# A nanobody against a bacterial DUF2190 family protein

The target was a bacterial protein of the DUF2190 family, possibly a single domain of it.

Target sequence: MAGDGQQFQASANINVSVFVKISGDNTVETAAADDGAIGIMHESAWDTPIPNANDTIAVPAGQSKRVYQATESCEVIVGAGGLAADDAVKPDANGHGVACVQGEVFSAICTQGAPVGGRAKVLVSAGTMA

Starting nanobody: EVQLVESGGGVVQPGGSLRLSCAASGSTFSFIVMAWYRQAPGKQRELVALILESGKIHSADSVKGRFTISRVNAKDTVYLQMNSLRPEDTALYYCYMLGRRYDNDHHYWGQGTLVTVSS

Here is the predicted structure of the unmutated complex.
């Protein structure tokens, strides 16, 4: 399908494997708590050293990187509470994945869980938790 | 290898019903996710309903109470019963399945079946 795996410009440094949202024309930033995200930032660290950063940065401000969008499977960094398979997932304040409660907007579905700080496998998909 | 074949689309009046079905062939593994997505002209593709191997269901708010997703694992088949159809349900409906084998994810899409709700 055309457009899957499209690159987006970063409006600020974005860590690997966090939820992102639109912040401008073909531009994304790290999603904040409860945001509806368009996808999850690619897991590969930026090749060139970034001053005062480590290899968790996927893309520095002004550069472009692939974002996993709806219908793609990828990993997300797990926030407080952990994630289990079948959880509907939303971003926390750092763009990490946390479980939704009923009535909340989700931006991914967990297909393989992980504890806090780990990497869960998710399918990028948006909806409202039933 | 794996092919998804959708059927059941068509033209209906508002308030009508349709039942979509989609079967996978050629698979040697089970599917952890089965889903229906839809895309209206000029709009982004959106999740309609998703059913997990466990039977857990997630549906879009816009279709809750009107559409019912179900799956038959022995037949690798997913269904979407669409009731109380509205003009805004007009879209190309895509079957989607996610398979996992040896930690590898395999994504499968049908070709799409057109649903037109015209008044």
């Amino acid at each position: 399908m055309a457009g899957d795996g499209q690159q987006f410009q970063a409006s600020a440094n974005i860590n690997v494997s966090v939820f992102v949202k639109i912040s401008g024309d073909n531009t994304v930033e790290t999603a904040a708590a409860d945001d509806g995200a368009i996808g999850i930032m690619h897991e590969s660290a930026w090749d060139t050293p970034i001053p005062n950063a480590n290899d968790t940065i996927a893309v520095p401000a002004g550069q472009s990187k692939r974002v996993y969008q709806a219908t793609e499977s990828c990993e997300v960094i797990v926030g407080a509470g952990g994630l289990a398979a079948d959880d509907a997932v939303k971003p926390d304040a750092n763009g990490h994945g946390v479980a939704c409660v009923q009535g909340e907007v989700f931006s991914a579905i967990c297909t393989q869980g992980a504890p806090v700080g780990g990497r869960a496998k998710v399918l990028v998909s948006a909806g409202t938790m039933a | 290898e794996v092919q998804l074949v959708e059927s059941g689309g068509g033209v209906v009046q508002p308030g009508g019903s349709l039942r979509l079905s989609c079967a996978a062939s050629g698979s040697t593994f089970s599917f952890i996710v089965m889903a229906w997505y839809r895309q209206a002209p000029g709009k982004q593709r959106e999740l309609v309903a998703l059913i997990l191997e466990s039977g857990k269901i997630h549906s879009a708010d816009s279709v809750k109470g009107r559409f019912t997703i179900s799956r038959v694992n022995a037949k690798d088949t997913v269904y979407l019963q669409m009731n109380s159809l509205r003009p805004e349900d007009t879209a190309l409906y895509y079957c989607y399945m996610l398979g996992r084998r040896y930690d590898n994810d395999h994504h499968y899409w049908g070709q799409g079946t057109l649903v037109t709700v015209s008044s």

The site lay mostly on the target's strands, where hydrophobic residues such as F106, I109 and L123 accompanied the polar T71, S73 and T111 and the charged D86 and K121. The nanobody met it with its three variable loops (CDR1 to CDR3) and part of its framework. Residues are numbered sequentially along each chain, not by an antibody scheme.

All structures and binding effects here were predicted by computation, not measured in a laboratory. Each variant was made from, and compared with, the best design so far, called the template. All mutations were in the binder.

## The CDR2 and CDR3 contacts

The first variant combined Y96L and R100L in CDR3. Y96 had packed against target L123, while R100 had rested on target T111 and hydrogen-bonded to it, close to the like charge of target K121. The predicted effect was negative, and no reliable binding pose emerged. Leucine removed the charge clash but also the side-chain hydrogen bonding and the aromatic ring; which loss mattered was unclear.

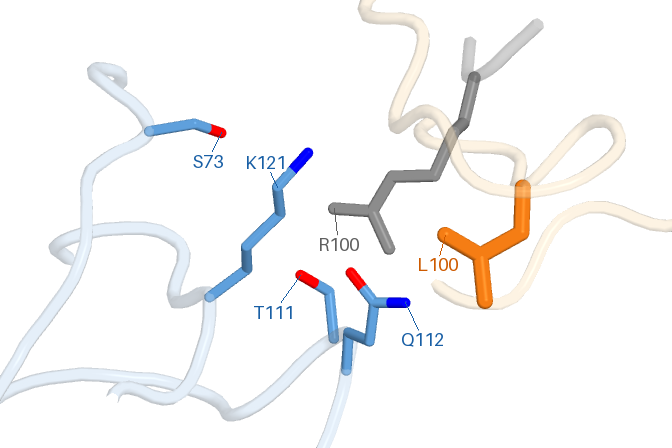
R100L near target S73, T111, Q112 and K121, with the old side chain gray, the new one orange and target residues blue. Here and below, any dashes link polar atoms that lie close in one sampled model; the text follows the consensus of the predictions, so the two can differ.

H58I changed a CDR2 histidine that lay against target F106 and I109. This variant scored below the template, with its placement on the target uncertain. Isoleucine is more hydrophobic, so the result suggested that this patch preferred a flat ring to a branched chain.

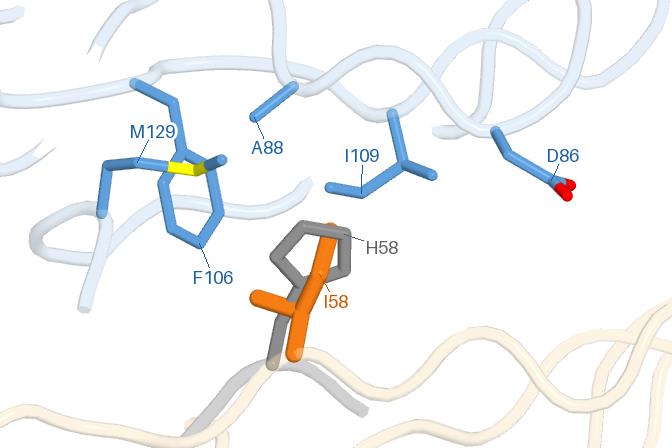
H58I beside target A88, F106 and I109.

S54G and D105S came together. S54 in CDR2 had hydrogen-bonded to target D86, and D105 in CDR3 had touched and hydrogen-bonded to target S73. The pair was computed to be unfavorable, leaving no dependable pose. Glycine has no hydroxyl to offer a carboxylate, and serine lacks aspartate's reach and charge, so either could have been responsible.

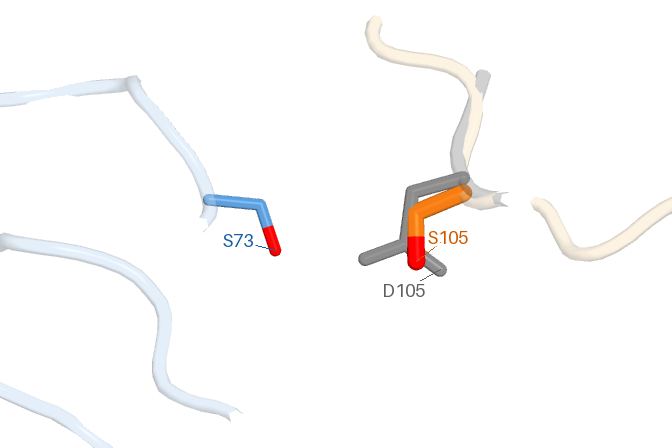
D105S near target S73, with the variant laid onto the template's pose.

R100P replaced the arginine bonded to target T111, while H107Y enlarged a CDR3 residue that only grazed target T71 and S73. Together they scored below the template, and the complex could not be modelled with confidence. Proline may have bent the loop, or tyrosine may have crowded the edge of the site.

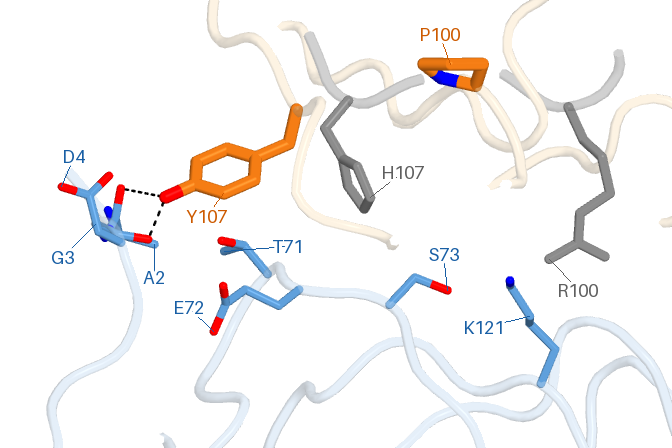
H107Y and R100P with target T71, E72, S73 and K121.

L50R altered a CDR2 leucine in faint contact with target I109 and L123. Its predicted effect was negative, with no clear pose. A charged group between these hydrophobic side chains would probably lose water without gaining a partner. The starting design remained the template.

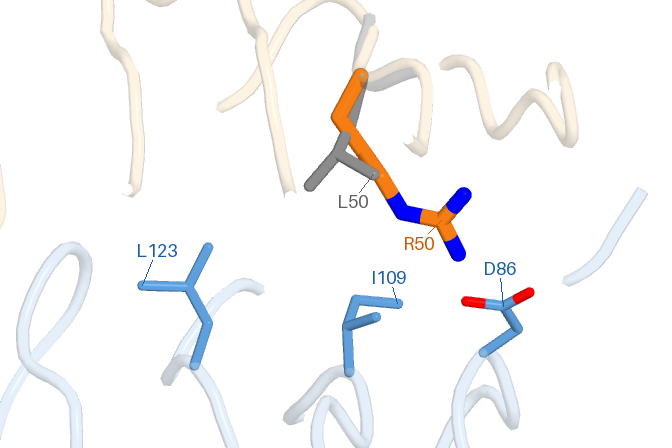
L50R near target D86, I109 and L123, with the variant laid onto the template's pose.

## Around target K121, I109 and L123

The next variant carried D103G and H106P in CDR3. D103 had hydrogen-bonded through its backbone to target K121, and H106 had no stable contact with the target. The variant scored above the template and replaced it.

G103 kept the backbone bond, which needs no side chain. Elsewhere, binder V33 came to pack on target L123, and binder Y96 gained a hydrogen bond to the backbone of target T71. Binder D61 lost its bond to target T128 and binder R100 its bonds to target T111, so those were evidently dispensable here. Glycine's freedom and proline's rigidity may have reshaped the loop, but neither could be credited alone.

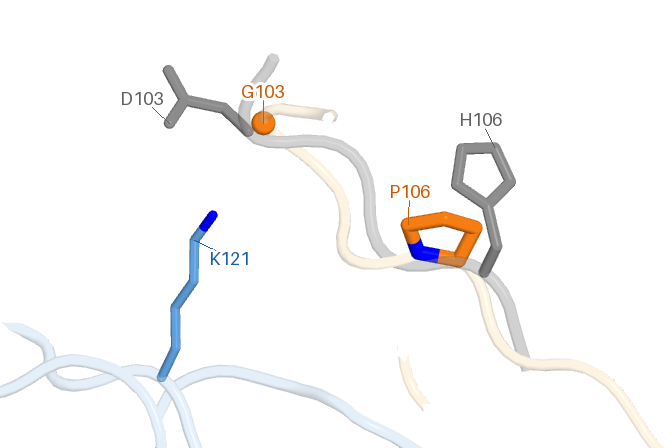
D103G and H106P with target K121.

L52S and D105N were then tried together. L52 in CDR2 had packed against target D86 and I109, and D105 now formed a salt bridge with target K121. The predicted effect was strongly negative, and the pose became uncertain. Serine gave up hydrophobic surface and asparagine gave up the negative charge, either of which could explain the drop.

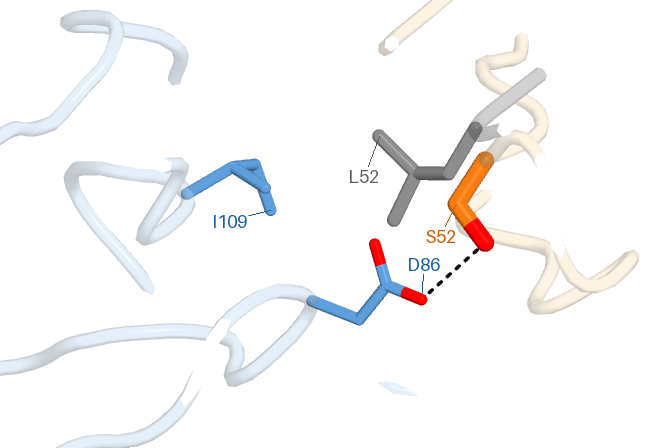
L52S beside target D86 and I109.

G103Y placed a large ring on the residue whose backbone bonded to target K121. It was computed to be highly unfavorable and yielded no trustworthy complex. Tyrosine could in principle make the same bond, so the likelier problem was its bulk, or a loop shape that glycine adopts more easily.

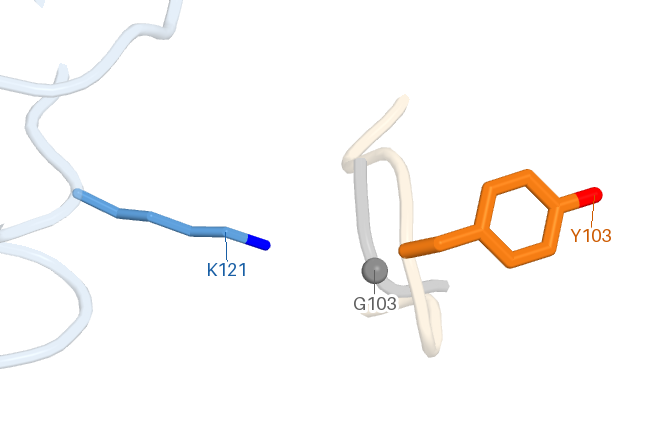
G103Y beside target K121.

L52P changed only the leucine lying on target D86 and I109. The variant scored far below the template, without a settled pose. Proline has less reach than leucine and no backbone NH, so it may have both weakened the packing and distorted CDR2.

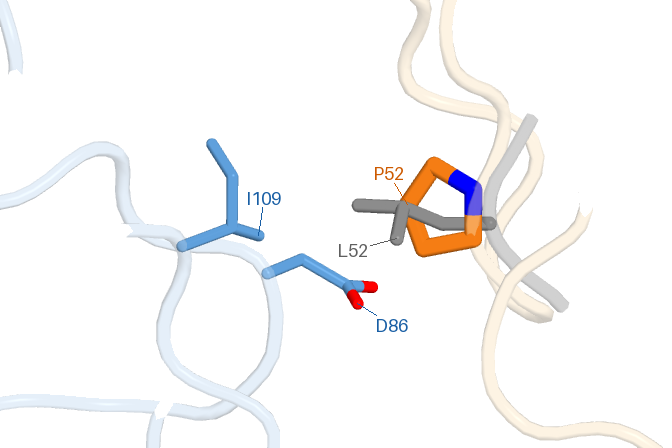
L52P beside target D86 and I109.

Y96S was paired with N104R. Y96 had packed on target T71 and L123 and bonded to the T71 backbone, whereas N104 only brushed target K121. The pair was computed to be very unfavorable, and no convincing arrangement was found. Serine was probably too short to do tyrosine's work, and arginine may have been repelled by the lysine.

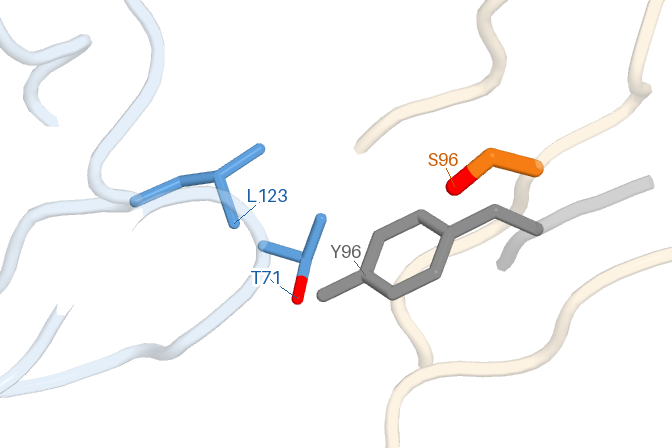
Y96S beside target T71 and L123.

Y96R changed the same tyrosine, this time with L98P, at a CDR3 leucine that rested on target S73. The predicted effect was strongly negative, with the nanobody's position in doubt. Arginine would bring charge near target L123, and proline could disturb the base of the loop. Every replacement of Y96 had scored below its template, though always alongside another mutation.

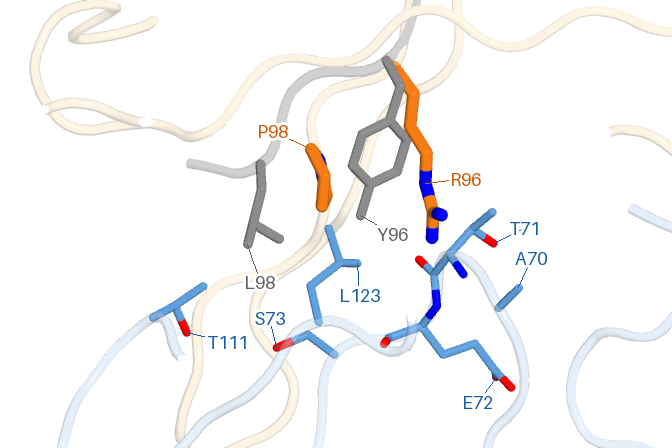
Y96R and L98P near target T71, S73 and L123, with the variant laid onto the template's pose.

L98I reshaped the leucine on target S73, and G103Y again replaced the glycine bonded to target K121. This variant fell far below the template and had no reliable pose. Because G103Y alone had been highly unfavorable, the result said little about isoleucine at position 98.

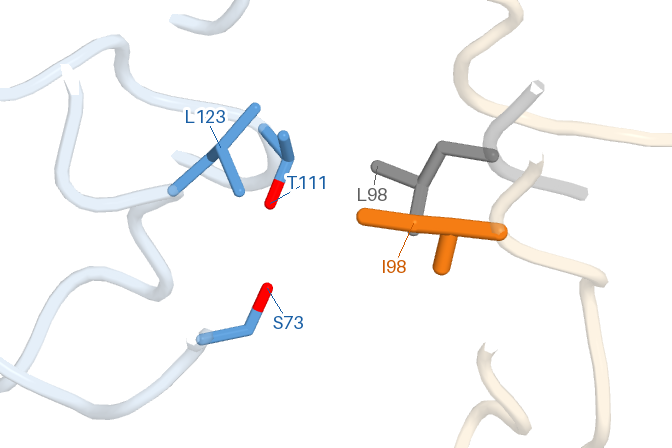
L98I near target S73, T111 and L123.

L52T put a short, branched, polar side chain in place of the leucine against target D86 and I109. It was computed to be strongly unfavorable, and the binding geometry was unresolved. A hydroxyl might suit the aspartate, but apparently could not make up for leucine's packing. The template still carried only D103G and H106P.

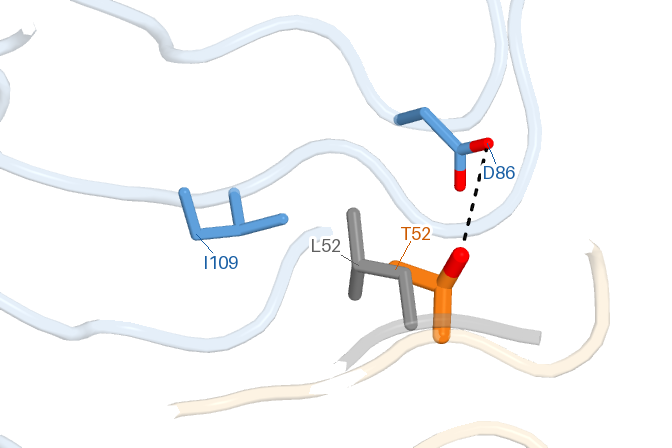
L52T beside target D86 and I109.

## CDR1 and CDR2 along target T111, I109 and F106

I32P changed a CDR1 isoleucine that packed on target T111. The predicted effect was strongly positive, and this variant became the template.

P32 still lay against target T111. New backbone hydrogen bonds appeared in CDR3, from binder R101 to target K121 and from binder D105 to target S73. Since the mutation was made alone, the gain belonged to it, although the local contact did not explain it. The compact, rigid proline may have steadied CDR1 and let the neighboring CDR3 settle closer to the target.

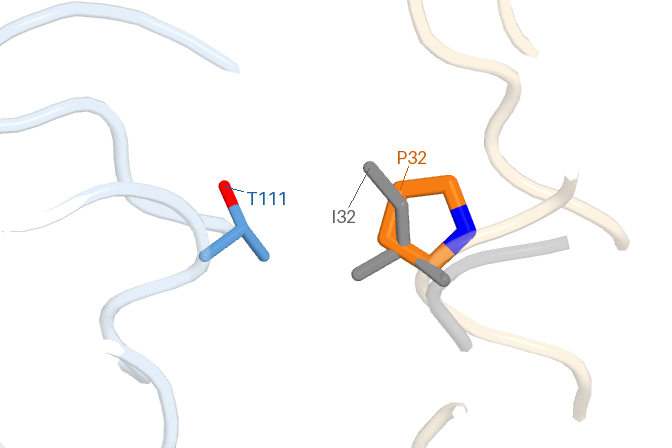
I32P beside target T111.

L52F and E53N altered adjacent CDR2 residues: the leucine on target D86 and I109, and a glutamate with no lasting target contact. The variant scored far below the template, and its pose was unreliable. Phenylalanine is hydrophobic but may have been too large or flat for the space, though E53N could also have contributed.

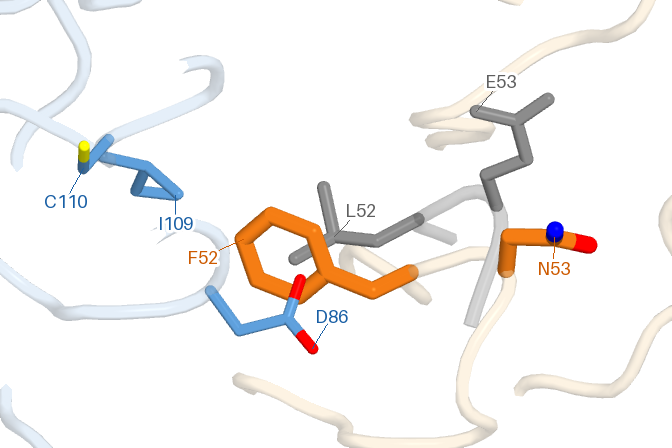
L52F and E53N near target D86, I109 and C110.

H58F was combined with Y102R. H58 had packed on target F106 and I109, while Y102 in CDR3 had made no consistent contact. The pair was computed to be favorable and was carried forward.

F58 retained the histidine's contacts and also reached target A88. R102 remained free of steady contacts, and binder D105 lost its backbone bond to target S73. Considered with H58I, the result suggested that this patch suited a ring, particularly a nonpolar one, but the share due to Y102R was unknown.

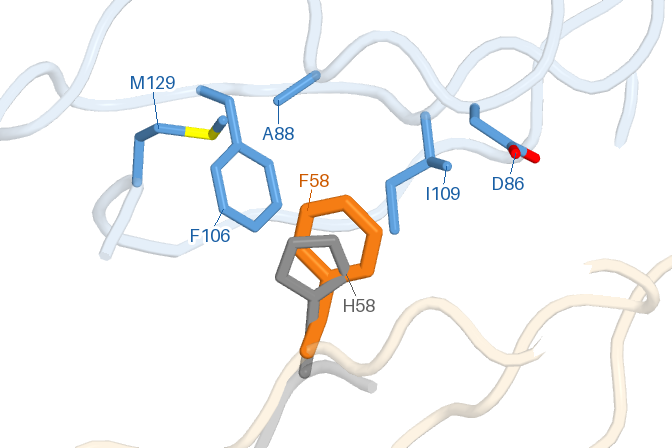
H58F beside target A88, F106 and I109.

L52H introduced a polar ring at the leucine contacting target D86 and I109. Its predicted effect was strongly negative, and no credible pose was obtained. Smaller, larger and more polar replacements had all fared badly, suggesting that both leucine's shape and its hydrophobicity mattered.

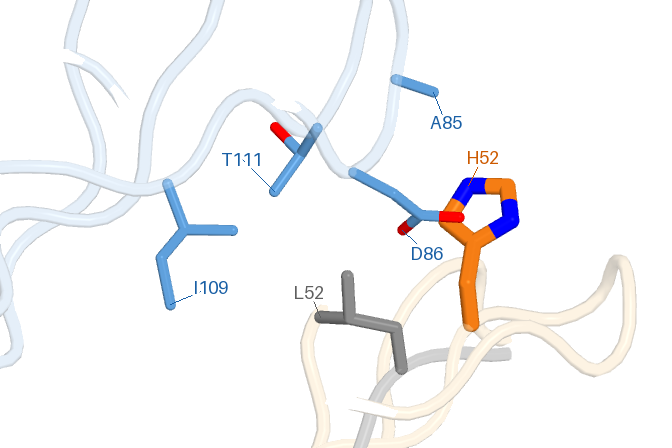
L52H near target A85, D86, I109 and T111.

## The whole interface

The best design carried I32P, H58F, Y102R, D103G and H106P. It scored far above the starting nanobody, and its interface was modelled with confidence.

Final sequence: EVQLVESGGGVVQPGGSLRLSCAASGSTFSFPVMAWYRQAPGKQRELVALILESGKIFSADSVKGRFTISRVNAKDTVYLQMNSLRPEDTALYYCYMLGRRRGNDPHYWGQGTLVTVSS

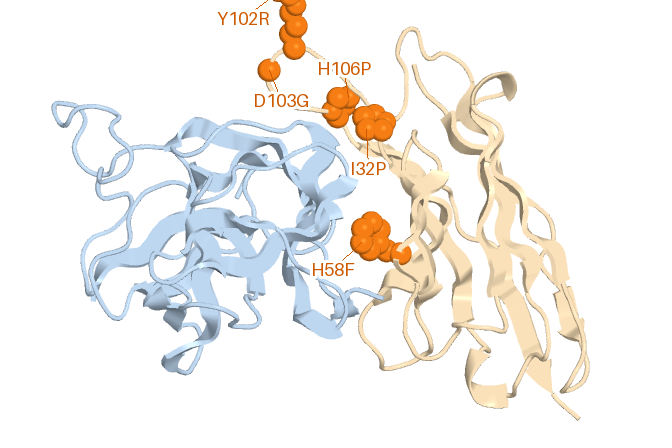
The final complex, with the target pale blue, the binder pale orange and side chains that differ from the start as orange spheres.

The predictions favored hydrophobic cover over target A88, F106 and I109, provided by an aromatic ring at binder position 58 and leucines at 50 and 52. L52 was the best-supported requirement. At the polar edge of this patch, target D86 took hydrogen bonds from binder S54 and, through its backbone, from binder K56.

Around target T71, S73 and L123, the favored design kept binder Y96, whose ring and hydroxyl suit both packing and hydrogen bonding, supported by binder V33, Y37, L98 and W109. Target K121 was met by the backbones of binder R101 and G103 and the negative charge of binder D105. The evidence for keeping S54, Y96, L98 and D105 came only from paired mutations. Against target T111, proline at binder position 32 was strongly favored.

The predictions argued against replacing binder L52, or placing arginine at 50, isoleucine at 58 or a bulky ring at 103. Proline depended on its setting: strongly favorable at 32, part of a favorable pair at 106, and strongly unfavorable at 52.